Designing a minibinder against a streptococcal MutR-family regulator

Our target is a positive transcriptional regulator of the MutR family, from Streptococcus. The site is almost entirely helical, mixing aromatic and aliphatic side chains with polar and charged ones.

Here is the target: MTLKHYLVKCHQLEAAFPSQKFYKLNTIIVRALIYQCNQQEKIAKKDVQFLVDYLFSVDEWGRYELWLFTYGASLMTNSMVETFACEMISRTQFYQEIPENRHLVNQMLFNIINVCIERSHFSLAFKLLNYADNLKQNETDLFMRNAIKYCRGYYLFKTGNLSGLQVMEKCAEVMIFLECHSIAQQMLDRISELKQEASHMQKELTHL

And here is our starting binder, 67 residues long: MSFLFMFLQLALEGAYEAKQAIKPRKRRDDDDDDDEDDEFYEANEEFFEILIELVEALLRILEKQRR

Folding the sequences together gives this model.
């Protein structure tokens, strides 16, 4: 069974209900997720434009629009991501007063920060990291507090401060201590990849 | 594959929470479903089921690739 099985299901629903924009939007998000895992799957520019046009058409974003932005941002230009992210973080009441919205906002921040760092869009990544620090997370939101610190460590590393790896290692140690072994291993694997990247770049520079 | 495993783990939790968030919250005495509301909820409930299965499949693929 291939990942295309899930796209076939989405396309069948879209074909059955062609006037319902939600099936088309949902298909676009499935493609976005597959694209992040396997860059052989390409997204048509018209479909990206359909998603962007929908998000612009909504005056007040609800949870669905926040979700669409979170998982569709990998398809958007840096300019578009910045426009939506800045609009989203300028609106405080919806995102702070209801616990379910705080969870969605935190997931959005985590995903968009990572998209920014991957694209070297460091100015927006820095702005979003500072916004996340100022959200006044509950003391008991341990996972998200640790995840944002991990993202900041990654930001530091990608902007040339290798001490960022030590921050990321501390975040992995927190997960190990809490016996979150699957997440801890994922964090450690990523740290190992970054250490190899740093070592490789150092070897390339010594040949100059 | 920068944060992809952790991204997908959060996406799985997010899909579960988004499925609940898309279901009708009571809007001012809106206990009755109209046809558009029913189609919206049905479309997104089935979508989030597809999404959960997809993310689980992606996590298994990425786990195998991380030998």
């Amino acid at each position: 069974m291939t990942l295309k099985h899930y796209l076939v299901k989405c396309h069948q629903l879209e074909a059955a209900f062609p006037s319902q924009k939600f099936y088309k939007l949902n298909t676009i998000i499935v493609r976005a997720l597959i694209y992040q895992c396997n860059q052989q799957e390409k997204i048509a520019k018209k479909d990206v434009q359909f998603l962007v046009d929908y998000l612009f058409s909504v005056d007040e974003w609800g949870r669905y629009e926040l979700w669409l932005f979170t998982y569709g941002a990998s398809l958007m230009t840096n300019s578009m991501v910045e426009t939506f992210a800045c609009e989203m973080i300028s609106r405080t009441q919806f995102y702070q007063e209801i616990p379910e919205n705080r969870h969605l906002v935190n997931q959005m921040l985590f995903n968009i920060i990572n998209v920014c760092i991957e694209r070297s869009h460091f100015s927006l990544a820095f702005k979003l990291l500072n916004y996340a620090d100022n959200l006044k997370q509950n003391e008991t939101d341990l996972f998200m507090r640790n995840a944002i610190k991990y993202c900041r460590g990654y930001y530091l590393f990608k902007t040339g401060n290798l001490s960022g790896l030590q921050v990321m290692e501390k975040c992995a140690e927190v997960m190990i201590f809490l016996e979150c072994h699957s997440i801890a291993q994922q964090m450690l694997d990523r740290i190992s990849e970054l250490k190899q990247e740093a070592s490789h770049m150092q070897k390339e520079l010594t040949h100059l | 594959m920068s944060f992809l495993f952790m991204f997908l783990q959060l996406a799985l939790e997010g899909a579960y929470e988004a499925k609940q968030a898309i279901k009708p919250r009571k809007r001012r005495d809106d206990d009755d479903d109209d046809d558009e509301d029913d189609e919206f909820y049905e479309a997104n409930e089935e979508f989030f089921e597809i999404l959960i299965e997809l993310v689980e499949a992606l996590l298994r693929i990425l786990e195998k690739q991380r030998r």

Every structure and binding effect we discuss is predicted by computation, and none is measured. Each mutant is built on, and compared with, the best design so far, which we call the parent sequence. Substitutions are always in the binder.

1. Ser2→Arg + Arg66→Asn, when placed in the parent sequence, leaves predicted binding about where it was. In helix 1, Arg2 gains a salt bridge to target Glu193, while position 66 in helix 3 gives up one to target Asp189. Perhaps the two cancel. We keep the starting sequence.

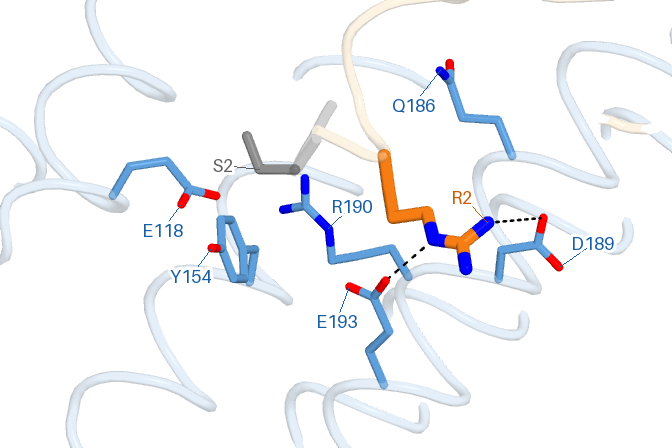
Ser2→Arg near target Arg190 and Glu193, with the old side chain gray, the new one orange and target residues blue. These views use one predicted model apiece and draw its polar contacts as dashes; a bond that most other predictions lack is treated as absent in the text.

2. The binder bearing Phe47→Tyr + Leu54→Tyr is predicted to stick worse than the parent sequence. In helix 3, Phe47 lies against target Asn26, Val30 and Trp67, and Leu54 against target Tyr6, Val30 and Ile34. The mutant cannot be placed reliably, so we can only suspect that this largely nonpolar surface resists added bulk and hydroxyls.

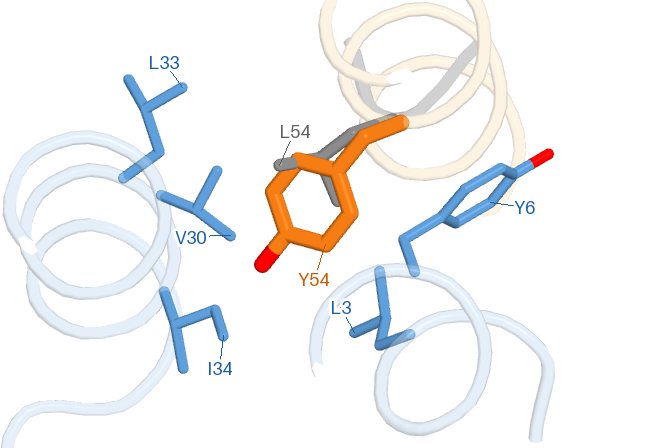
Leu54→Tyr beside target Tyr6, Val30 and Ile34.

3. After Ala43→Gly, the predicted affinity is higher. This loop residue trades packing against target Tyr23 for a backbone hydrogen bond to it. Binder Phe40 gains one too, although binder Asn44 loses its bond to target Asn26. Glycine's flexibility may let the loop settle closer. We carry Gly43 forward.

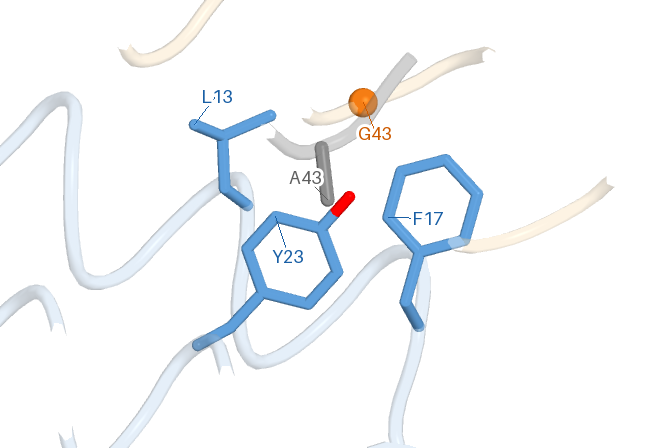
Ala43→Gly with target Leu13, Phe17 and Tyr23.

4. The Phe47→Ile + Gln65→Glu pair severely compromises modelled affinity. In the parent, Phe47 reaches target Cys10, Leu13, Asn26, Val30 and Trp67, whereas Gln65 only grazes target Cys37 and Asn38. Losing the ring seems the likelier cause, but no trustworthy arrangement emerges to check that against.

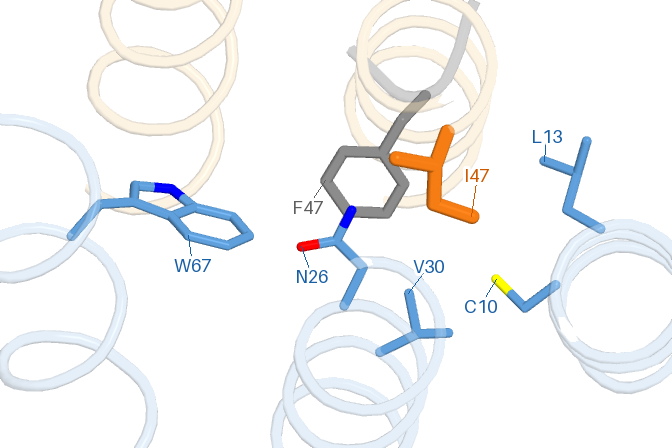
Phe47→Ile among target Cys10, Leu13, Val30 and Trp67.

5. Placing Phe5→Leu + Gln65→Val in the parent sequence shifts predicted binding unfavorably. Phe5, in helix 1, covers target Ser182, Ile183 and Gln186; leucine retains only the last, and Val65 finds no lasting partner. The binder also moves, and its Met6 loses target Tyr150 and Ile183. The ring may help seat this helix.

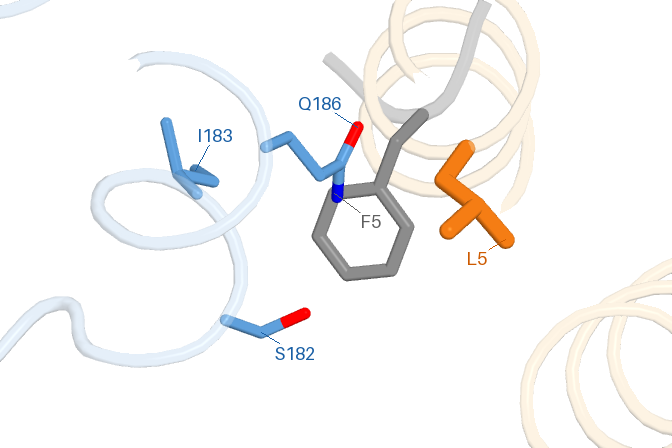
Phe5→Leu beside target Ser182, Ile183 and Gln186.

6. The binder bearing Ala11→Leu is expected to stick about as well as the parent sequence. Either side chain rests on target Tyr71 from helix 1, and the extra carbons find no new partner. We keep alanine.

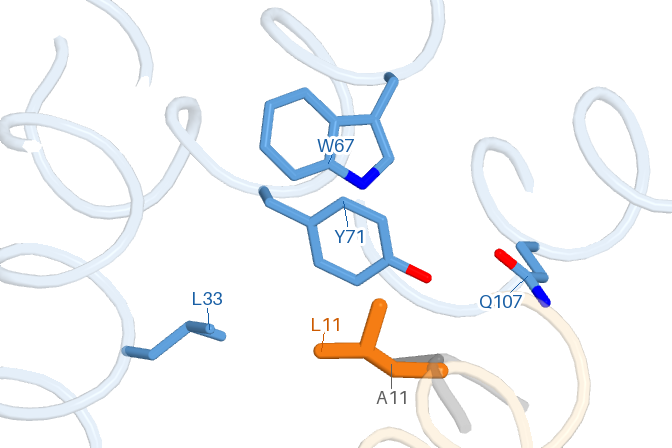
Ala11→Leu near target Trp67 and Tyr71.

7. After Phe3→Met + Glu17→Gln, the computed affinity is about the same. In helix 1, position 3 keeps target Phe110 and Asn114, exchanging target Glu118 for Tyr150, Cys151 and Tyr154. Position 17 leaves target His103 and merely brushes target Glu100. The rearrangement brings no net gain, so the parent stands.

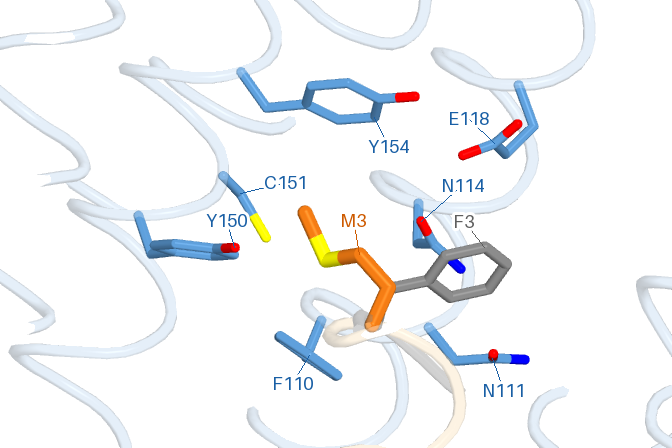
Phe3→Met with target Phe110, Asn114, Tyr150 and Tyr154.

8. The Leu51→Pro substitution severely compromises predicted affinity. Leu51 leans on target Trp67 from within helix 3, and the mutant has no dependable placement. Proline lacks the backbone amide hydrogen a helix needs, so it probably distorts this binding face.

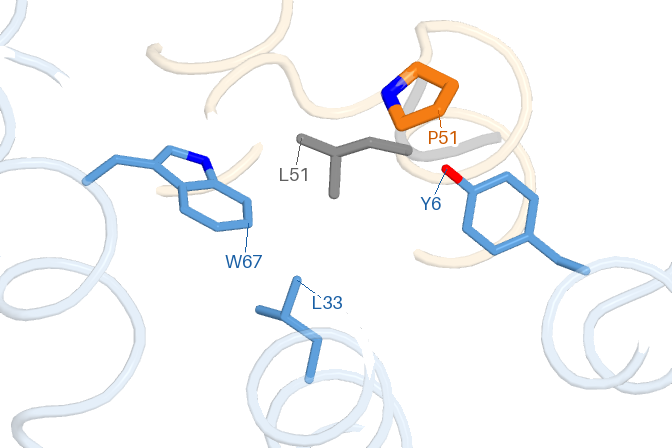
Leu51→Pro near target Tyr6, Leu33 and Trp67.

9. Phe3→Glu + Phe7→Met, placed in the parent sequence, shifts predicted binding favorably. Glu3 gives up the ring's contact with target Phe110 but forms a salt bridge to target Arg190, despite the like charge of target Glu118 nearby. One helical turn along, Met7 keeps target Tyr71 and Asn111, swapping target Thr70 and Phe110 for Leu33. We cannot divide the credit, and both go forward.

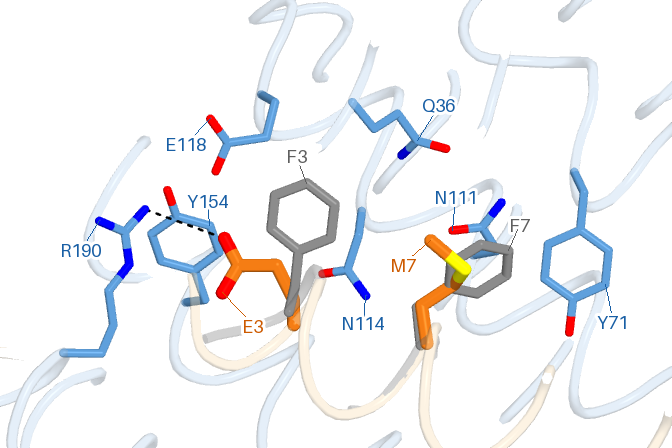
Phe3→Glu + Phe7→Met with target Tyr71, Asn111, Glu118 and Arg190.

10. The binder bearing Glu3→His + Glu39→Arg is predicted to stick better than the parent sequence. His3 lies against target Asn114 and Glu118, shedding both the repulsion and the salt bridge. In the loop, position 39 leaves target Phe17 and has no steady partner. These contacts don't clearly explain the gain. This mutant becomes the parent.

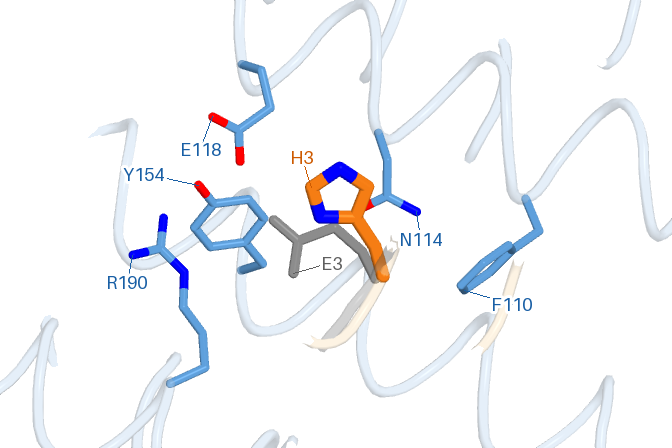
Glu3→His near target Asn114, Glu118 and Arg190.

11. After Glu13→Asp + Phe47→Met, the modelled affinity is far lower. Position 13 loses only a glancing contact with target His103. Met47 retains target Cys10, Leu13 and Asn26 but misses target Val30 and Trp67, suggesting again that the broad ring matters.

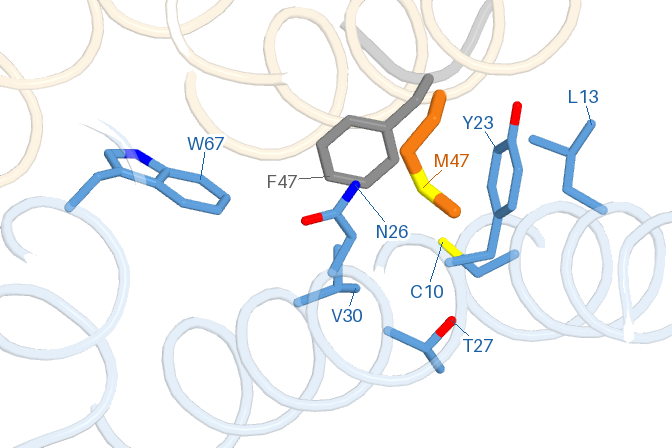
Phe47→Met among target Leu13, Asn26, Val30 and Trp67.

12. The His3→Glu substitution essentially spares predicted affinity. The salt bridge to target Arg190 returns, along with the like charge near target Glu118. Since this reversal costs little, we can infer that Glu39→Arg contributes to the gain in mutant 10. Histidine stays.

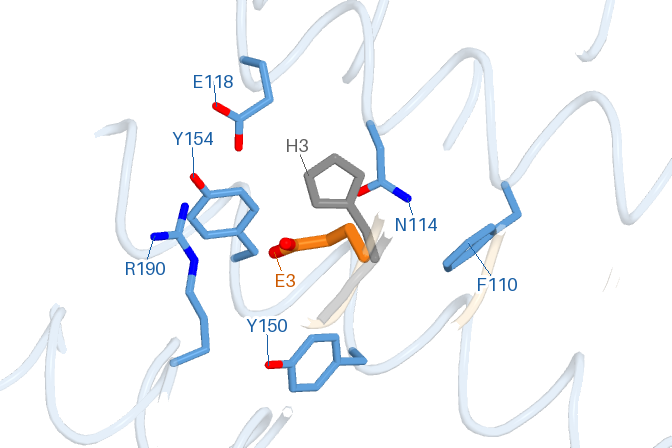
His3→Glu with target Asn114, Glu118 and Arg190.

13. His3→Ile, when placed in the parent sequence, shifts computed binding unfavorably. Isoleucine keeps target Asn114 and adds target Phe110, Tyr150 and Tyr154, but leaves target Glu118, while binder Met7 loses target Gln36. Despite the extra nonpolar contact, this partly charged corner may prefer a polar side chain.

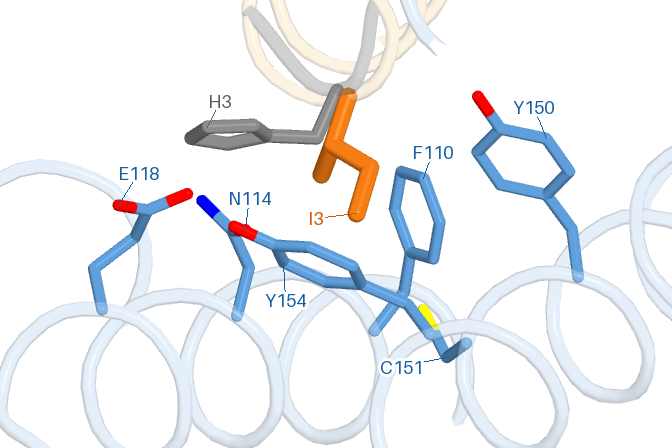
His3→Ile among target Phe110, Glu118, Tyr150 and Tyr154.

14. The binder bearing Asn44→Met + Glu46→Ala is expected to stick about as well as the parent sequence. Where Asn44 skims target Tyr23, Met44 adds packing and a backbone hydrogen bond, but Ala46 nearly lets go of target Leu13. Gain and loss may balance, and we keep neither substitution.

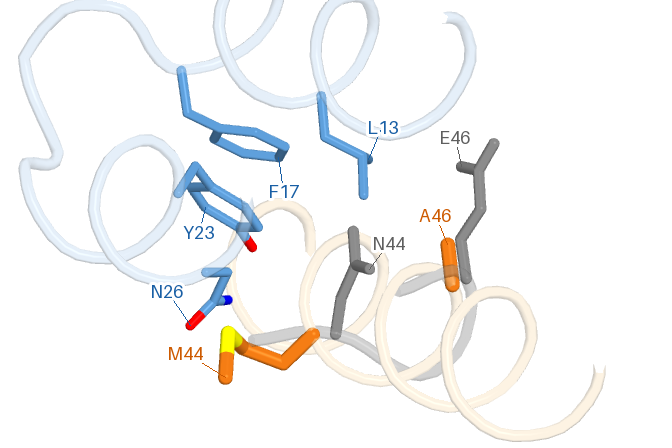
Asn44→Met + Glu46→Ala beside target Leu13 and Tyr23.

15. After Glu53→Gly + Ala57→Gln, the predicted affinity is roughly unchanged. Position 53 replaces packing against target Tyr6 with a backbone hydrogen bond, and Gln57 firms up a faint contact with target Leu3. Glycine's cost to helix 3 could offset any benefit. The parent stands.

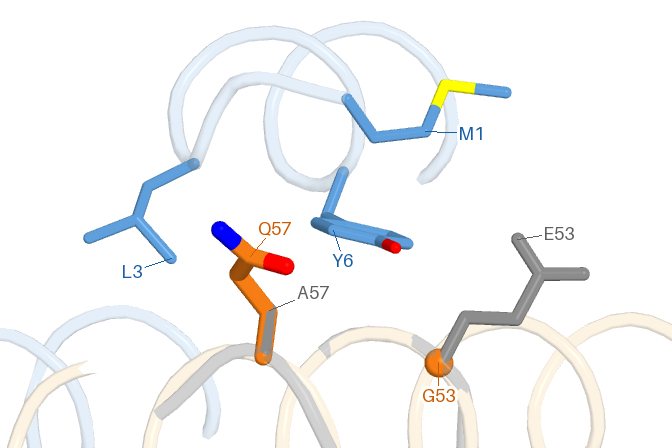
Glu53→Gly + Ala57→Gln near target Leu3 and Tyr6.

16. The Met6→Val + Tyr41→Arg pair compromises computed affinity. Met6 spans target Phe110, Phe143, Tyr150, Ile183 and Met187, and valine reaches only the phenylalanines. Loop position 41 loses a marginal contact with target Tyr64. An underfilled hydrophobic pocket is plausible, though neither substitution is tested alone.

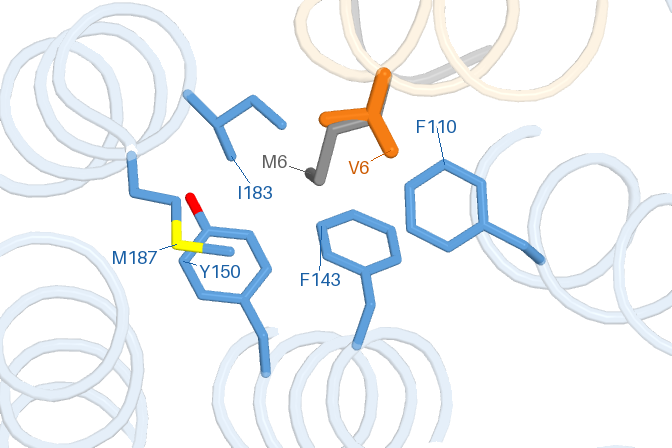
Met6→Val among target Phe110, Phe143, Tyr150, Ile183 and Met187.

17. Placing Asp38→Ser + Leu54→Tyr in the parent sequence shifts predicted binding very unfavorably. Asp38, in helix 2, hardly meets target Arg63, whereas Leu54 nestles among target Tyr6, Val30 and Ile34. The mutant's position is uncertain, but both designs containing Tyr54 lose ground, which hints at crowding.

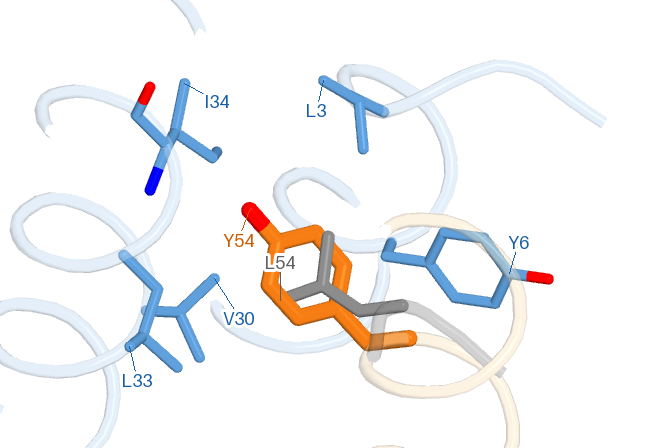
Leu54→Tyr with target Tyr6, Val30, Leu33 and Ile34.

18. The binder bearing Tyr41→Arg + Leu51→Glu is predicted to stick far worse than the parent sequence. Arg41 again finds no stable partner. Leu51 lightly touches target Leu33 and Trp67, while Glu51 presses against that tryptophan, and binder Ala11 loses its backbone hydrogen bond to target Tyr71. A charge in such nonpolar surroundings is probably costly.

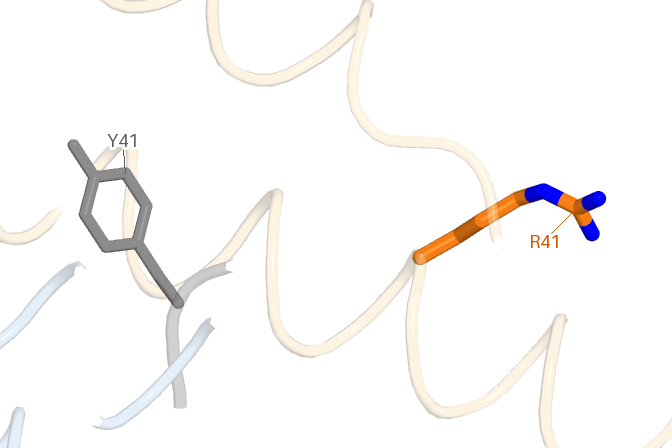
Tyr41→Arg, with the old binder laid onto the new pose and no target residue near enough to draw.

Our best design is therefore mutant 10, which carries Phe3→His + Phe7→Met + Glu39→Arg + Ala43→Gly relative to the start. It is predicted to bind far better than the starting binder, with a confidently modelled interface.

Here is its sequence: MSHLFMMLQLALEGAYEAKQAIKPRKRRDDDDDDDEDDRFYEGNEEFFEILIELVEALLRILEKQRR

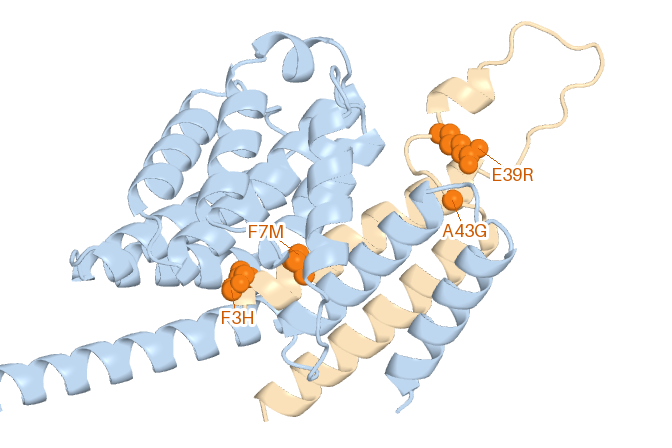
The final complex, with the target pale blue, the binder pale orange and side chains that differ from the start as orange spheres.

So what does this target want? The predictions favor two largely hydrophobic helical faces. On binder helix 1, that means aromatic Phe5 against target Ile183 and Gln186, long Met6 reaching between target Phe110 and Met187, and Met7 by target Tyr71. At binder position 3, histidine and glutamate serve about equally, and isoleucine less well.

On binder helix 3, they favor Phe47 spanning target Leu13, Val30 and Trp67, with leucines at 51 and 54. In the preceding loop, they favor glycine at 43, whose backbone bonds to target Tyr23, and probably arginine over glutamate at 39.

They argue against proline at binder position 51. With the caution that paired substitutions deserve, they also argue against glutamate there, tyrosine at 54, replacing Phe47, and shortening Phe5 or Met6.